The target was NudF, a bacterial ADP-ribose pyrophosphatase. The site on it was made largely of loops, together with hydrophobic strand residues and a helix rich in glutamate.

Target sequence: MTKPVTPLLAADTIIELTDYPNRPIVLIERAYPPYGWAIPGGFVDVGERIEHAAVREAQEEVGLKVALMALLGLYSDPSRDARGHTVTAVYVAVASGSPVAADDAKNCQIFNIDALPEQLAFDHAQVLMHYKAFRATGQVTPLPIM

Starting design, a helical minibinder of 86 residues: GFIPFERLSPKQQRYLRLYFRQVSNLTDDGLLERAVRNLQRMSVEDPVYLHQAEAVMRALEAQIRRTGSPRAARLLARVRELRARQ

Backbone model:
Amino acid sequence: MTKPVTPLLAADTIIELTDYPNRPIVLIERAYPPYGWAIPGGFVDVGERIEHAAVREAQEEVGLKVALMALLGLYSDPSRDARGHTVTAVYVAVASGSPVAADDAKNCQIFNIDALPEQLAFDHAQVLMHYKAFRATGQVTPLPIM
Amino acid sequence: GFIPFERLSPKQQRYLRLYFRQVSNLTDDGLLERAVRNLQRMSVEDPVYLHQAEAVMRALEAQIRRTGSPRAARLLARVRELRARQ
Repeated sequence: MTKPVTPLLAADTIIELTDYPNRPIVLIERAYPPYGWAIPGGFVDVGERIEHAAVREAQEEVGLKVALMALLGLYSDPSRDARGHTVTAVYVAVASGSPVAADDAKNCQIFNIDALPEQLAFDHAQVLMHYKAFRATGQVTPLPIM
Repeated sequence: GFIPFERLSPKQQRYLRLYFRQVSNLTDDGLLERAVRNLQRMSVEDPVYLHQAEAVMRALEAQIRRTGSPRAARLLARVRELRARQ
């Protein structure tokens, strides 16, 4: 009997801090490959709503209780994660307070959107480029040209 | 170095449980080849690398037993070679 095989599903959350000037975002520094800074997030469990995973992962990774405000887009390039074919849904959310890195992260930091770090993991450089456009115009991630 | 499953972080364990389930269901040579290509792209420093390689080898061995596939046999040899270089 052949069971369906689908890509793994992740949820990532761009967290805007409302109690800081200019609403900076939170990124984590990865302790393991792929190295670099990343949008907080992780994989959706079987039986879990994707929005719940986004909120849960924000709490687990940076210690923040977030309110989801928008779905920025789906990122589905089969090669975006070297470990395997993954699809991520990227949310924009708001929170207040000071982020605290989880034990399995090297660090977490607050970044102004005009001073993002150079080394970003996965496809997160592209994701954050789309987020900057969303912040300026309200437009979510455009559909890829096939 | 090798990190046993039980010493991996909860996030790494969650990922691997999902990955093991997915890989155990691969019965198509093309999908198995994609899994092998992913191993080739991974950093050997990734704590999940050797666990993923073992799971892919088991899936390829099962495919060979099931179908006798020459393609799956060539892929298995490739994964063994990837591991030997580590």

In the starting complex, the binder's first helix ran from the target's acidic residues, including Asp45, Glu60 and Glu61, past its Leu8 and Phe43 to its N-terminal Lys3 and Val5. The binder's second helix and the following loop met the target loops around Arg83 and Pro33. All structures and outcomes here were computed, with nothing measured in a laboratory. Each candidate carried one or more binder mutations and was compared with the best design so far, from which it was made.

## Candidate 1: D46F

With D46F, predicted binding was greatly reduced. Binder Asp46, in the loop after the second helix, had rested against target Pro33. With a large aromatic ring replacing that small acidic group, the binder could not be placed reliably on the target, so there were no new contacts to interpret. The starting design was kept.

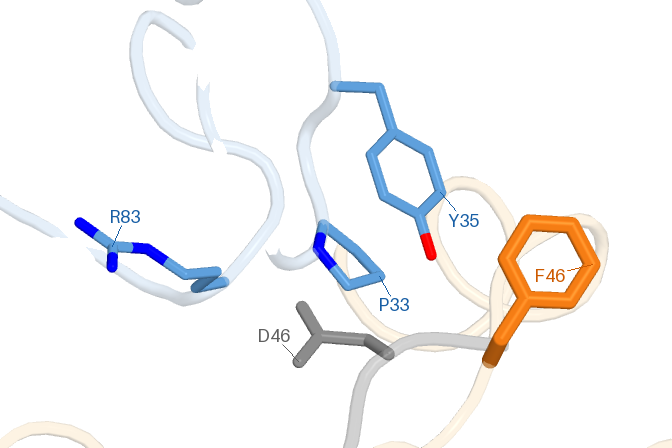
D46F, with the old side chain in gray, the new one in orange, and target Pro33, Tyr35 and Arg83 in blue. In every panel, a dashed line is a polar contact in that particular model; a bond that most other predictions lack is treated as absent in the text.

## Candidate 2: D46E

D46E left predicted binding essentially unchanged and was not adopted. Glutamate kept the negative charge and the contact with target Pro33, but the binder shifted. Its N-terminal segment reached target Tyr32 and Tyr35, while its Ser9 stopped packing against target Asp104 and its Lys11 lost its bonds to target Gly41 and Glu61. These gains and losses may have offset each other.

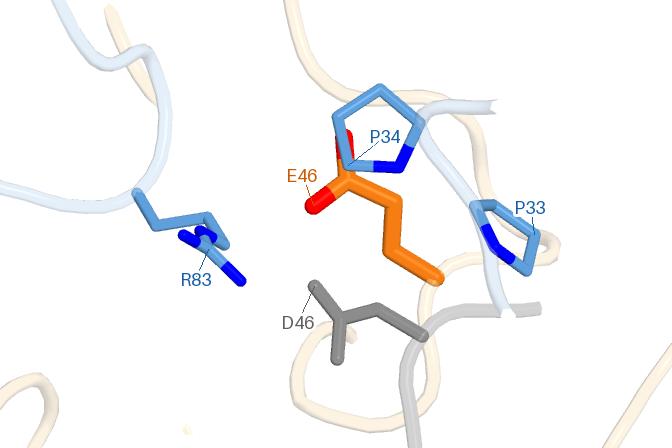
D46E beside target Pro33, Pro34 and Arg83.

## Candidate 3: V79A

V79A outperformed the starting design in silico and was carried forward. Binder position 79 lay in the fourth helix, where neither valine nor alanine made steady contact with the target. Elsewhere, binder Asp46 loosened from target Pro33, so the contacts did not explain the gain. Alanine generally suits helices better than valine does, which might have helped the binder's own fold.

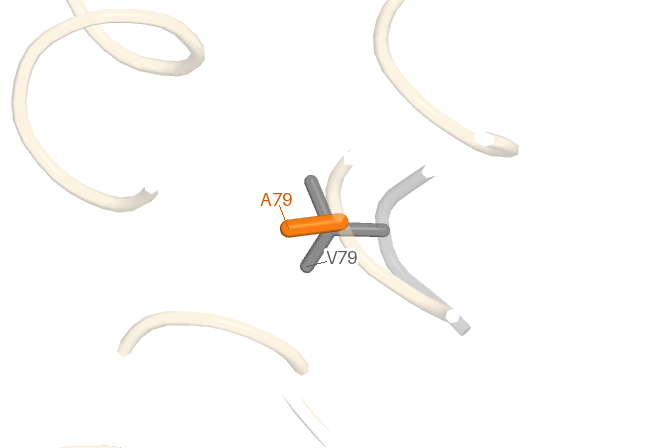
V79A, with no target residue near enough to draw.

## Candidate 4: N25S

N25S scored below the best design so far. At the end of the binder's first helix, Asn25 had lain against target Lys3, whereas the shorter serine only grazed target Val5. Binder Gln22 also lost its packing with that valine. Serine was probably too short to hold this end of the helix against the target, and asparagine stayed.

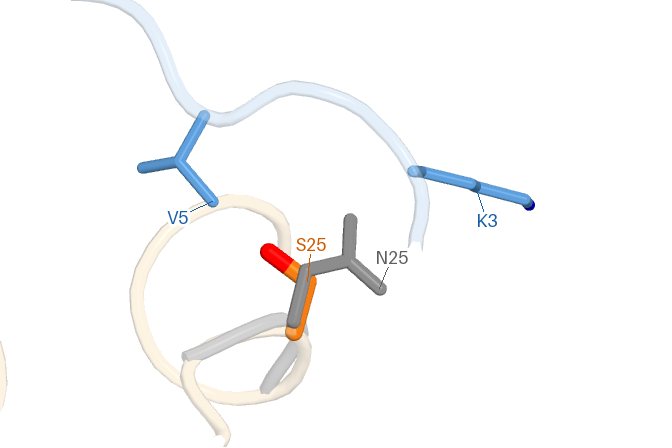
N25S near target Lys3 and Val5.

## Candidate 5: D46F

D46F, this time on top of V79A, underperformed by a wide margin in silico and was dropped. Binder Asp46 had only brushed target Pro33 and Arg83, while phenylalanine packed against target Pro33 and Pro34. The binder shifted, however: its Lys11 traded target Gly41 and Glu61 for salt bridges with Glu60 and Asp103, and its Ser9 no longer packed against target Asp104. Better local packing apparently came at the cost of the overall fit.

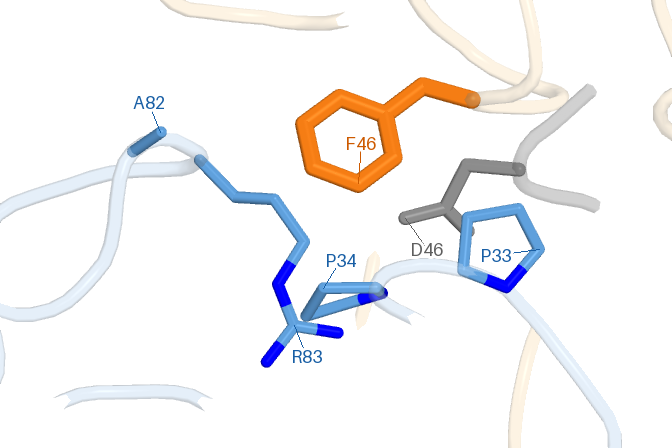
D46F among target Pro33, Pro34, Ala82 and Arg83.

## Candidate 6: L26M

Predicted binding improved with L26M, which joined V79A in the best design so far. In the loop after the binder's first helix, methionine lay against target Val5 as leucine had. The new contacts arose elsewhere: binder Gln22 met target Leu8, binder Leu31 reached target Val5, and binder Asn38 hydrogen-bonded to the backbone of target Ala82. The flexible, unbranched methionine may have let both neighboring helices settle more closely.

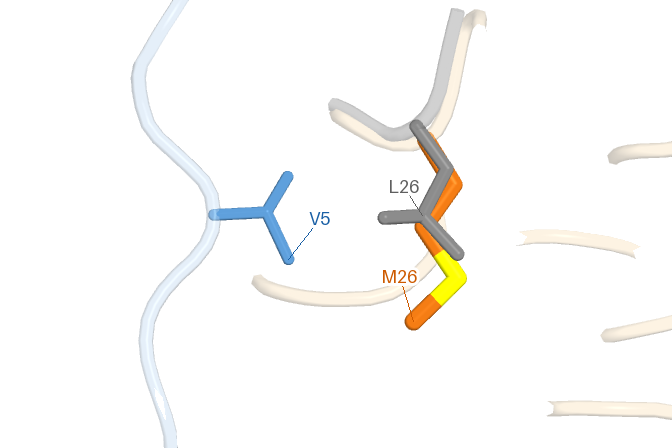
L26M next to target Val5.

## Candidate 7: Y19W

Y19W scored about level with the best design so far, and tyrosine was retained. From the binder's first helix, Tyr19 had made only glancing contact with target Leu8 and Arg83. Tryptophan merely skimmed that arginine, and binder Gln22 lost its packing against target Val5. The larger ring seemed to find little extra surface to cover.

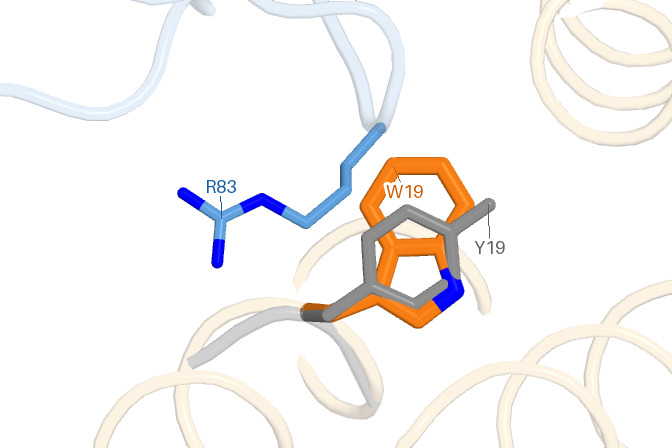
Y19W alongside target Arg83.

## Candidate 8: N25I

N25I sharply reduced predicted binding and was discarded. Binder Asn25 had contacted target Lys3, but the isoleucine variant gave no dependable model of the complex. Since both a smaller polar residue and a branched hydrophobic one had fallen short here, asparagine's particular combination of length and polarity, or its backbone preferences at a helix end, may have mattered.

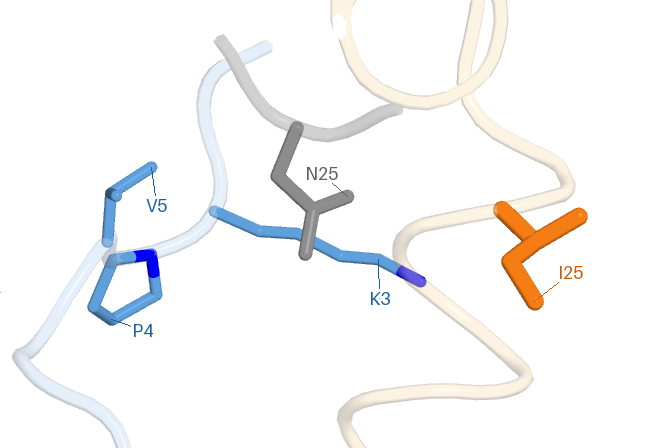
N25I laid onto the earlier design's pose, with target Lys3, Pro4 and Val5.

## Candidate 9: N25Y/L31N/Q52Y

The combination N25Y/L31N/Q52Y was predicted to bind far worse and was not kept. Previously, binder Asn25 had touched target Lys3, binder Leu31 in the second helix had packed against target Val5, and binder Gln52 in the third had hydrogen-bonded to the backbone of target Arg83. The variant's placement was too uncertain to read. Earlier candidates made the loss of Asn25 a suspect, but no single mutation could be blamed.

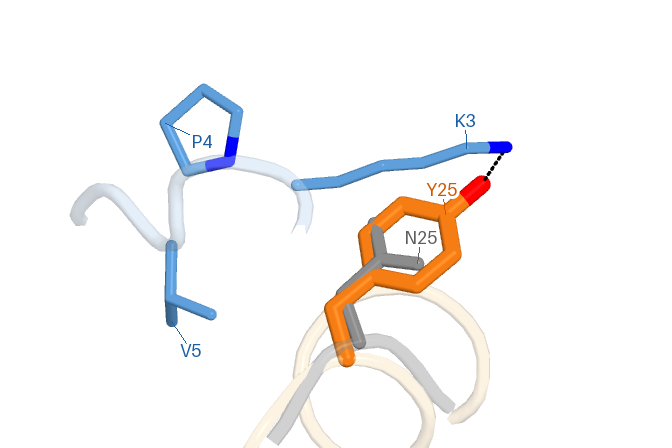
N25Y with target Lys3, Pro4 and Val5.

## Candidate 10: Q22H

Q22H made no appreciable difference to predicted binding, so glutamine remained. In the binder's first helix, Gln22 had packed against target Val5 and Leu8 and hydrogen-bonded to the backbone of target Thr6. Histidine preserved all but the valine contact, while binder Met42 gained packing with target Ala82. Either polar side chain seemed able to supply the backbone bond.

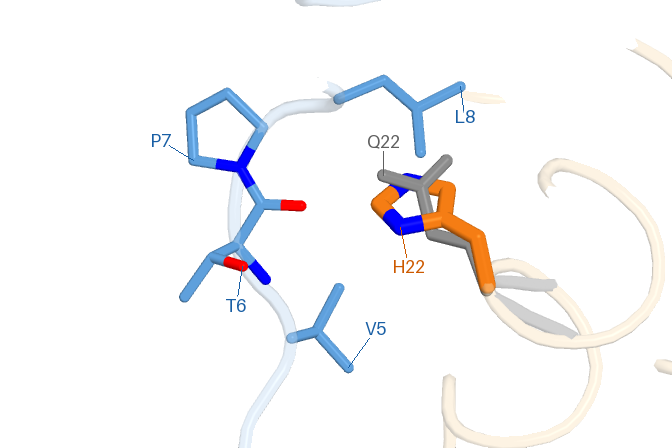
Q22H along target Val5, Thr6, Pro7 and Leu8.

## Candidate 11: Y15R

Y15R performed on a par with the best design so far in silico and was not carried forward. Binder Tyr15, in the first helix, had sat against target Leu8, Phe43 and Arg83. Arginine kept the latter two contacts and hydrogen-bonded to the backbone of target Arg83, but brought two positive charges together. Binder positions 15 and 22 both lost their packing with target Leu8. The added bond may have balanced these costs.

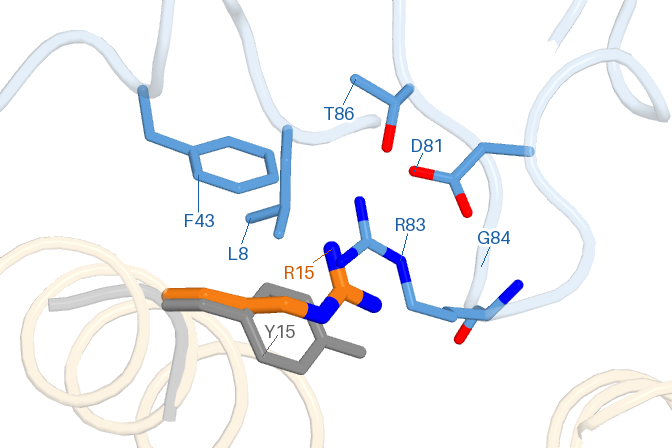
Y15R amid target Leu8, Phe43, Asp81, Arg83, Gly84 and Thr86.

## Candidate 12: Y15F

With Y15F, predicted binding was about the same, and the best design so far stood. Phenylalanine covered target Leu8, Phe43 and Arg83 as tyrosine had, and binder Met42 picked up a contact with target Ala82. The ring alone appeared sufficient for this largely hydrophobic patch, with the hydroxyl adding little.

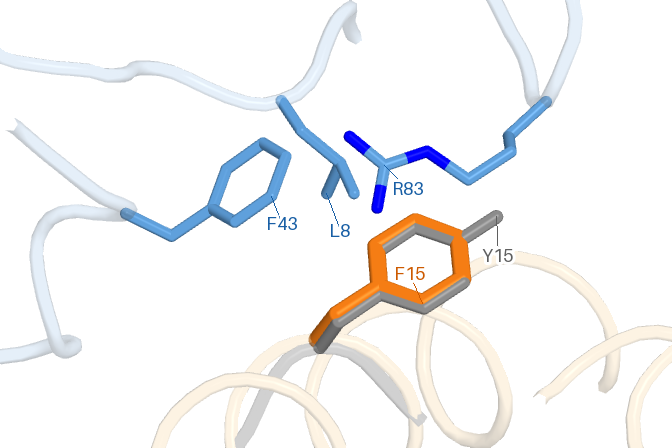
Y15F beside target Leu8, Phe43 and Arg83.

## Candidate 13: M42Y

M42Y scored far below the best design so far and was set aside. Binder Met42, just past the second helix, had leaned on target Arg83, and tyrosine touched both that residue and target Ala82. However, binder Asn38 lost its hold on the same pair, and binder Arg41 stopped packing against target Ser79. The rigid ring probably pushed its neighbors off this target loop, a loss that a new salt bridge from binder Lys11 to target Glu57 did not offset.

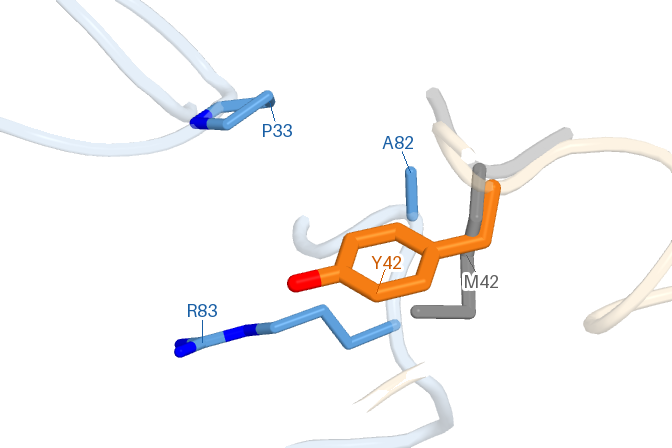
M42Y near target Pro33, Ala82 and Arg83.

## Candidate 14: R14A

Predicted binding fell steeply with R14A, so arginine was kept. From the binder's first helix, Arg14 had formed salt bridges with target Asp45, Glu57 and Glu60, despite the nearby positive charge of target Arg56. Alanine had neither the reach nor the charge to engage this cluster. New contacts from binder Gln12 to target Tyr32 and from binder Arg34 to target Pro78 did not compensate, suggesting that the charge pairing was a major anchor.

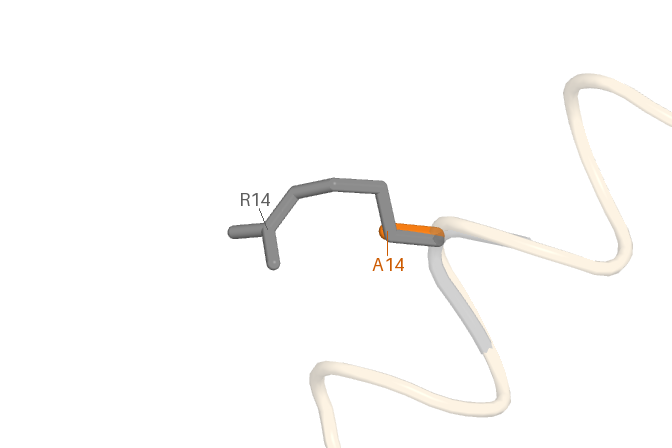
R14A, with the old binder laid onto the new pose and no target residue close enough to draw.

## Candidate 15: S9Y/K11R/R14Y

S9Y/K11R/R14Y heavily underperformed in silico and was rejected. Around the start of the binder's first helix, Ser9 had hydrogen-bonded to target Asp104, binder Lys11 had engaged target Glu61 and the Gly41 backbone, and binder Arg14 had held the acidic cluster. The variant docked differently, with its Tyr9 on target Thr137, its Arg11 on target Gly138 and its Tyr14 without a steady partner. Losing Arg14 could have been enough, so the effects of the other mutations remained unknown.

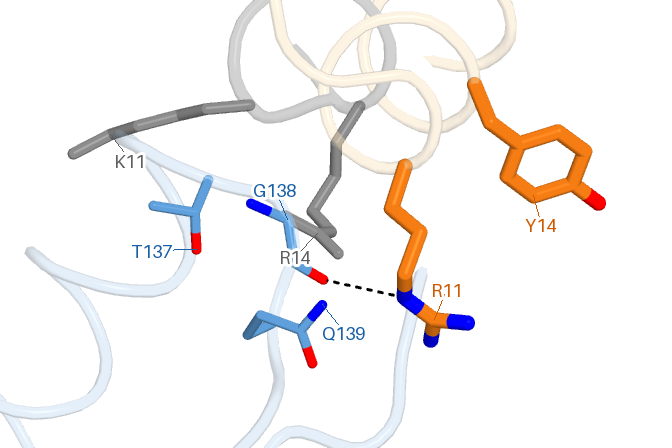
K11R/R14Y, with the old binder laid onto the new pose, near target Thr137, Gly138 and Gln139.

## Candidate 16: L18V

The L18V candidate was predicted to bind worse, and leucine stayed. Binder Leu18, in the first helix, had spanned target Leu8 and Phe43, but valine reached only the former. A new salt bridge from binder Arg17 to target Asp45 did not make up the difference. The patch likely needed leucine's extra length, and valine's poorer fit in helices may also have contributed.

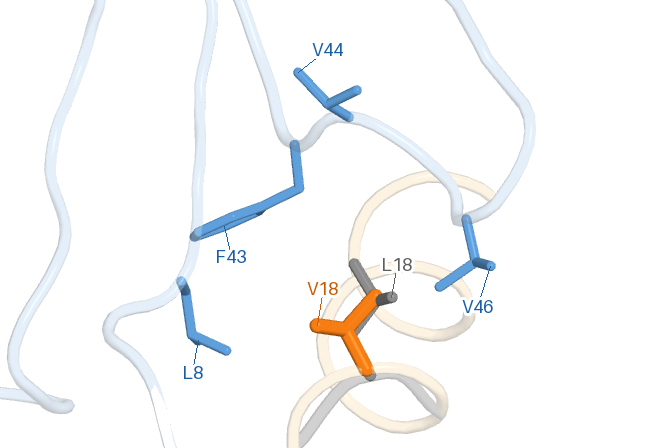
L18V with target Leu8, Phe43, Val44 and Val46.

## Candidate 17: P10K/Y15F/N38S

P10K/Y15F/N38S scored above the best design so far and was adopted. At the start of the first helix, binder Pro10 had lacked steady target contact, whereas lysine just reached target Glu60, adding positive charge near the acidic cluster. Binder Phe15 preserved the packing against target Leu8, Phe43 and Arg83. In the second helix, binder Ser38 gave up asparagine's backbone bond to target Ala82 and packing against target Arg83, only brushing that loop. Y15F alone had been neutral, which pointed to the other mutations or the combination, but the contacts did not settle the cause.

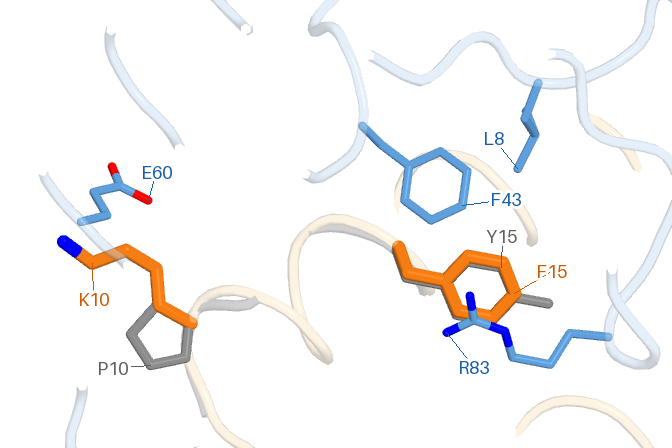
P10K/Y15F with target Leu8, Phe43, Glu60 and Arg83.

## The resulting design and its lessons

Candidate 17 was the best overall. It carried P10K/Y15F/L26M/N38S/V79A and was predicted to bind far better than the starting design, with a confidently modelled interface.

Final sequence: GFIPFERLSKKQQRFLRLYFRQVSNMTDDGLLERAVRSLQRMSVEDPVYLHQAEAVMRALEAQIRRTGSPRAARLLARARELRARQ

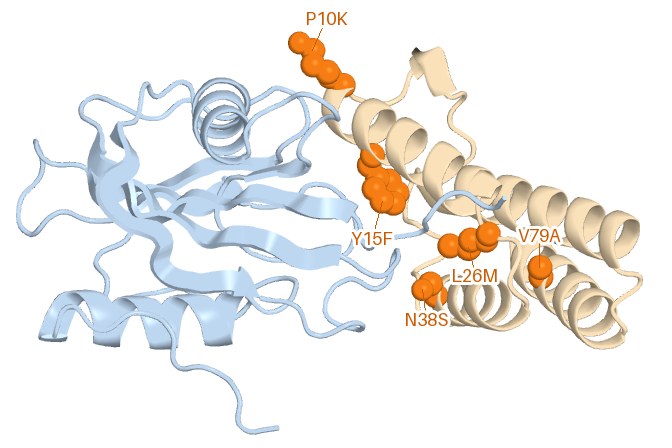
The whole final complex, with the target in pale blue, the binder in pale orange, and side chains that differ from the start as orange spheres.

The predictions favored a binder whose first helix matched the changing chemistry along the site. The target's acidic region called for a long, positive side chain at binder position 14, accompanied in the model by binder Lys11 and Ser9. Target Leu8 and Phe43 suited leucine at binder position 18 and a large side chain at 15, where tyrosine, phenylalanine and arginine all served. Along the target's N-terminal segment, the preferred binder residues were a hydrogen-bonding side chain at 22, asparagine at 25 and methionine at 26.

Against the target loops around Arg83 and Pro33, the predictions favored flexible methionine at binder position 42 and an acidic residue at 46, while away from the interface they preferred alanine to valine at 79. They weighed against removing the binder's Arg14, shortening its Leu18, replacing its Asn25 with serine or isoleucine, and placing aromatic rings at 42 or 46, where added local packing came with lost contacts elsewhere.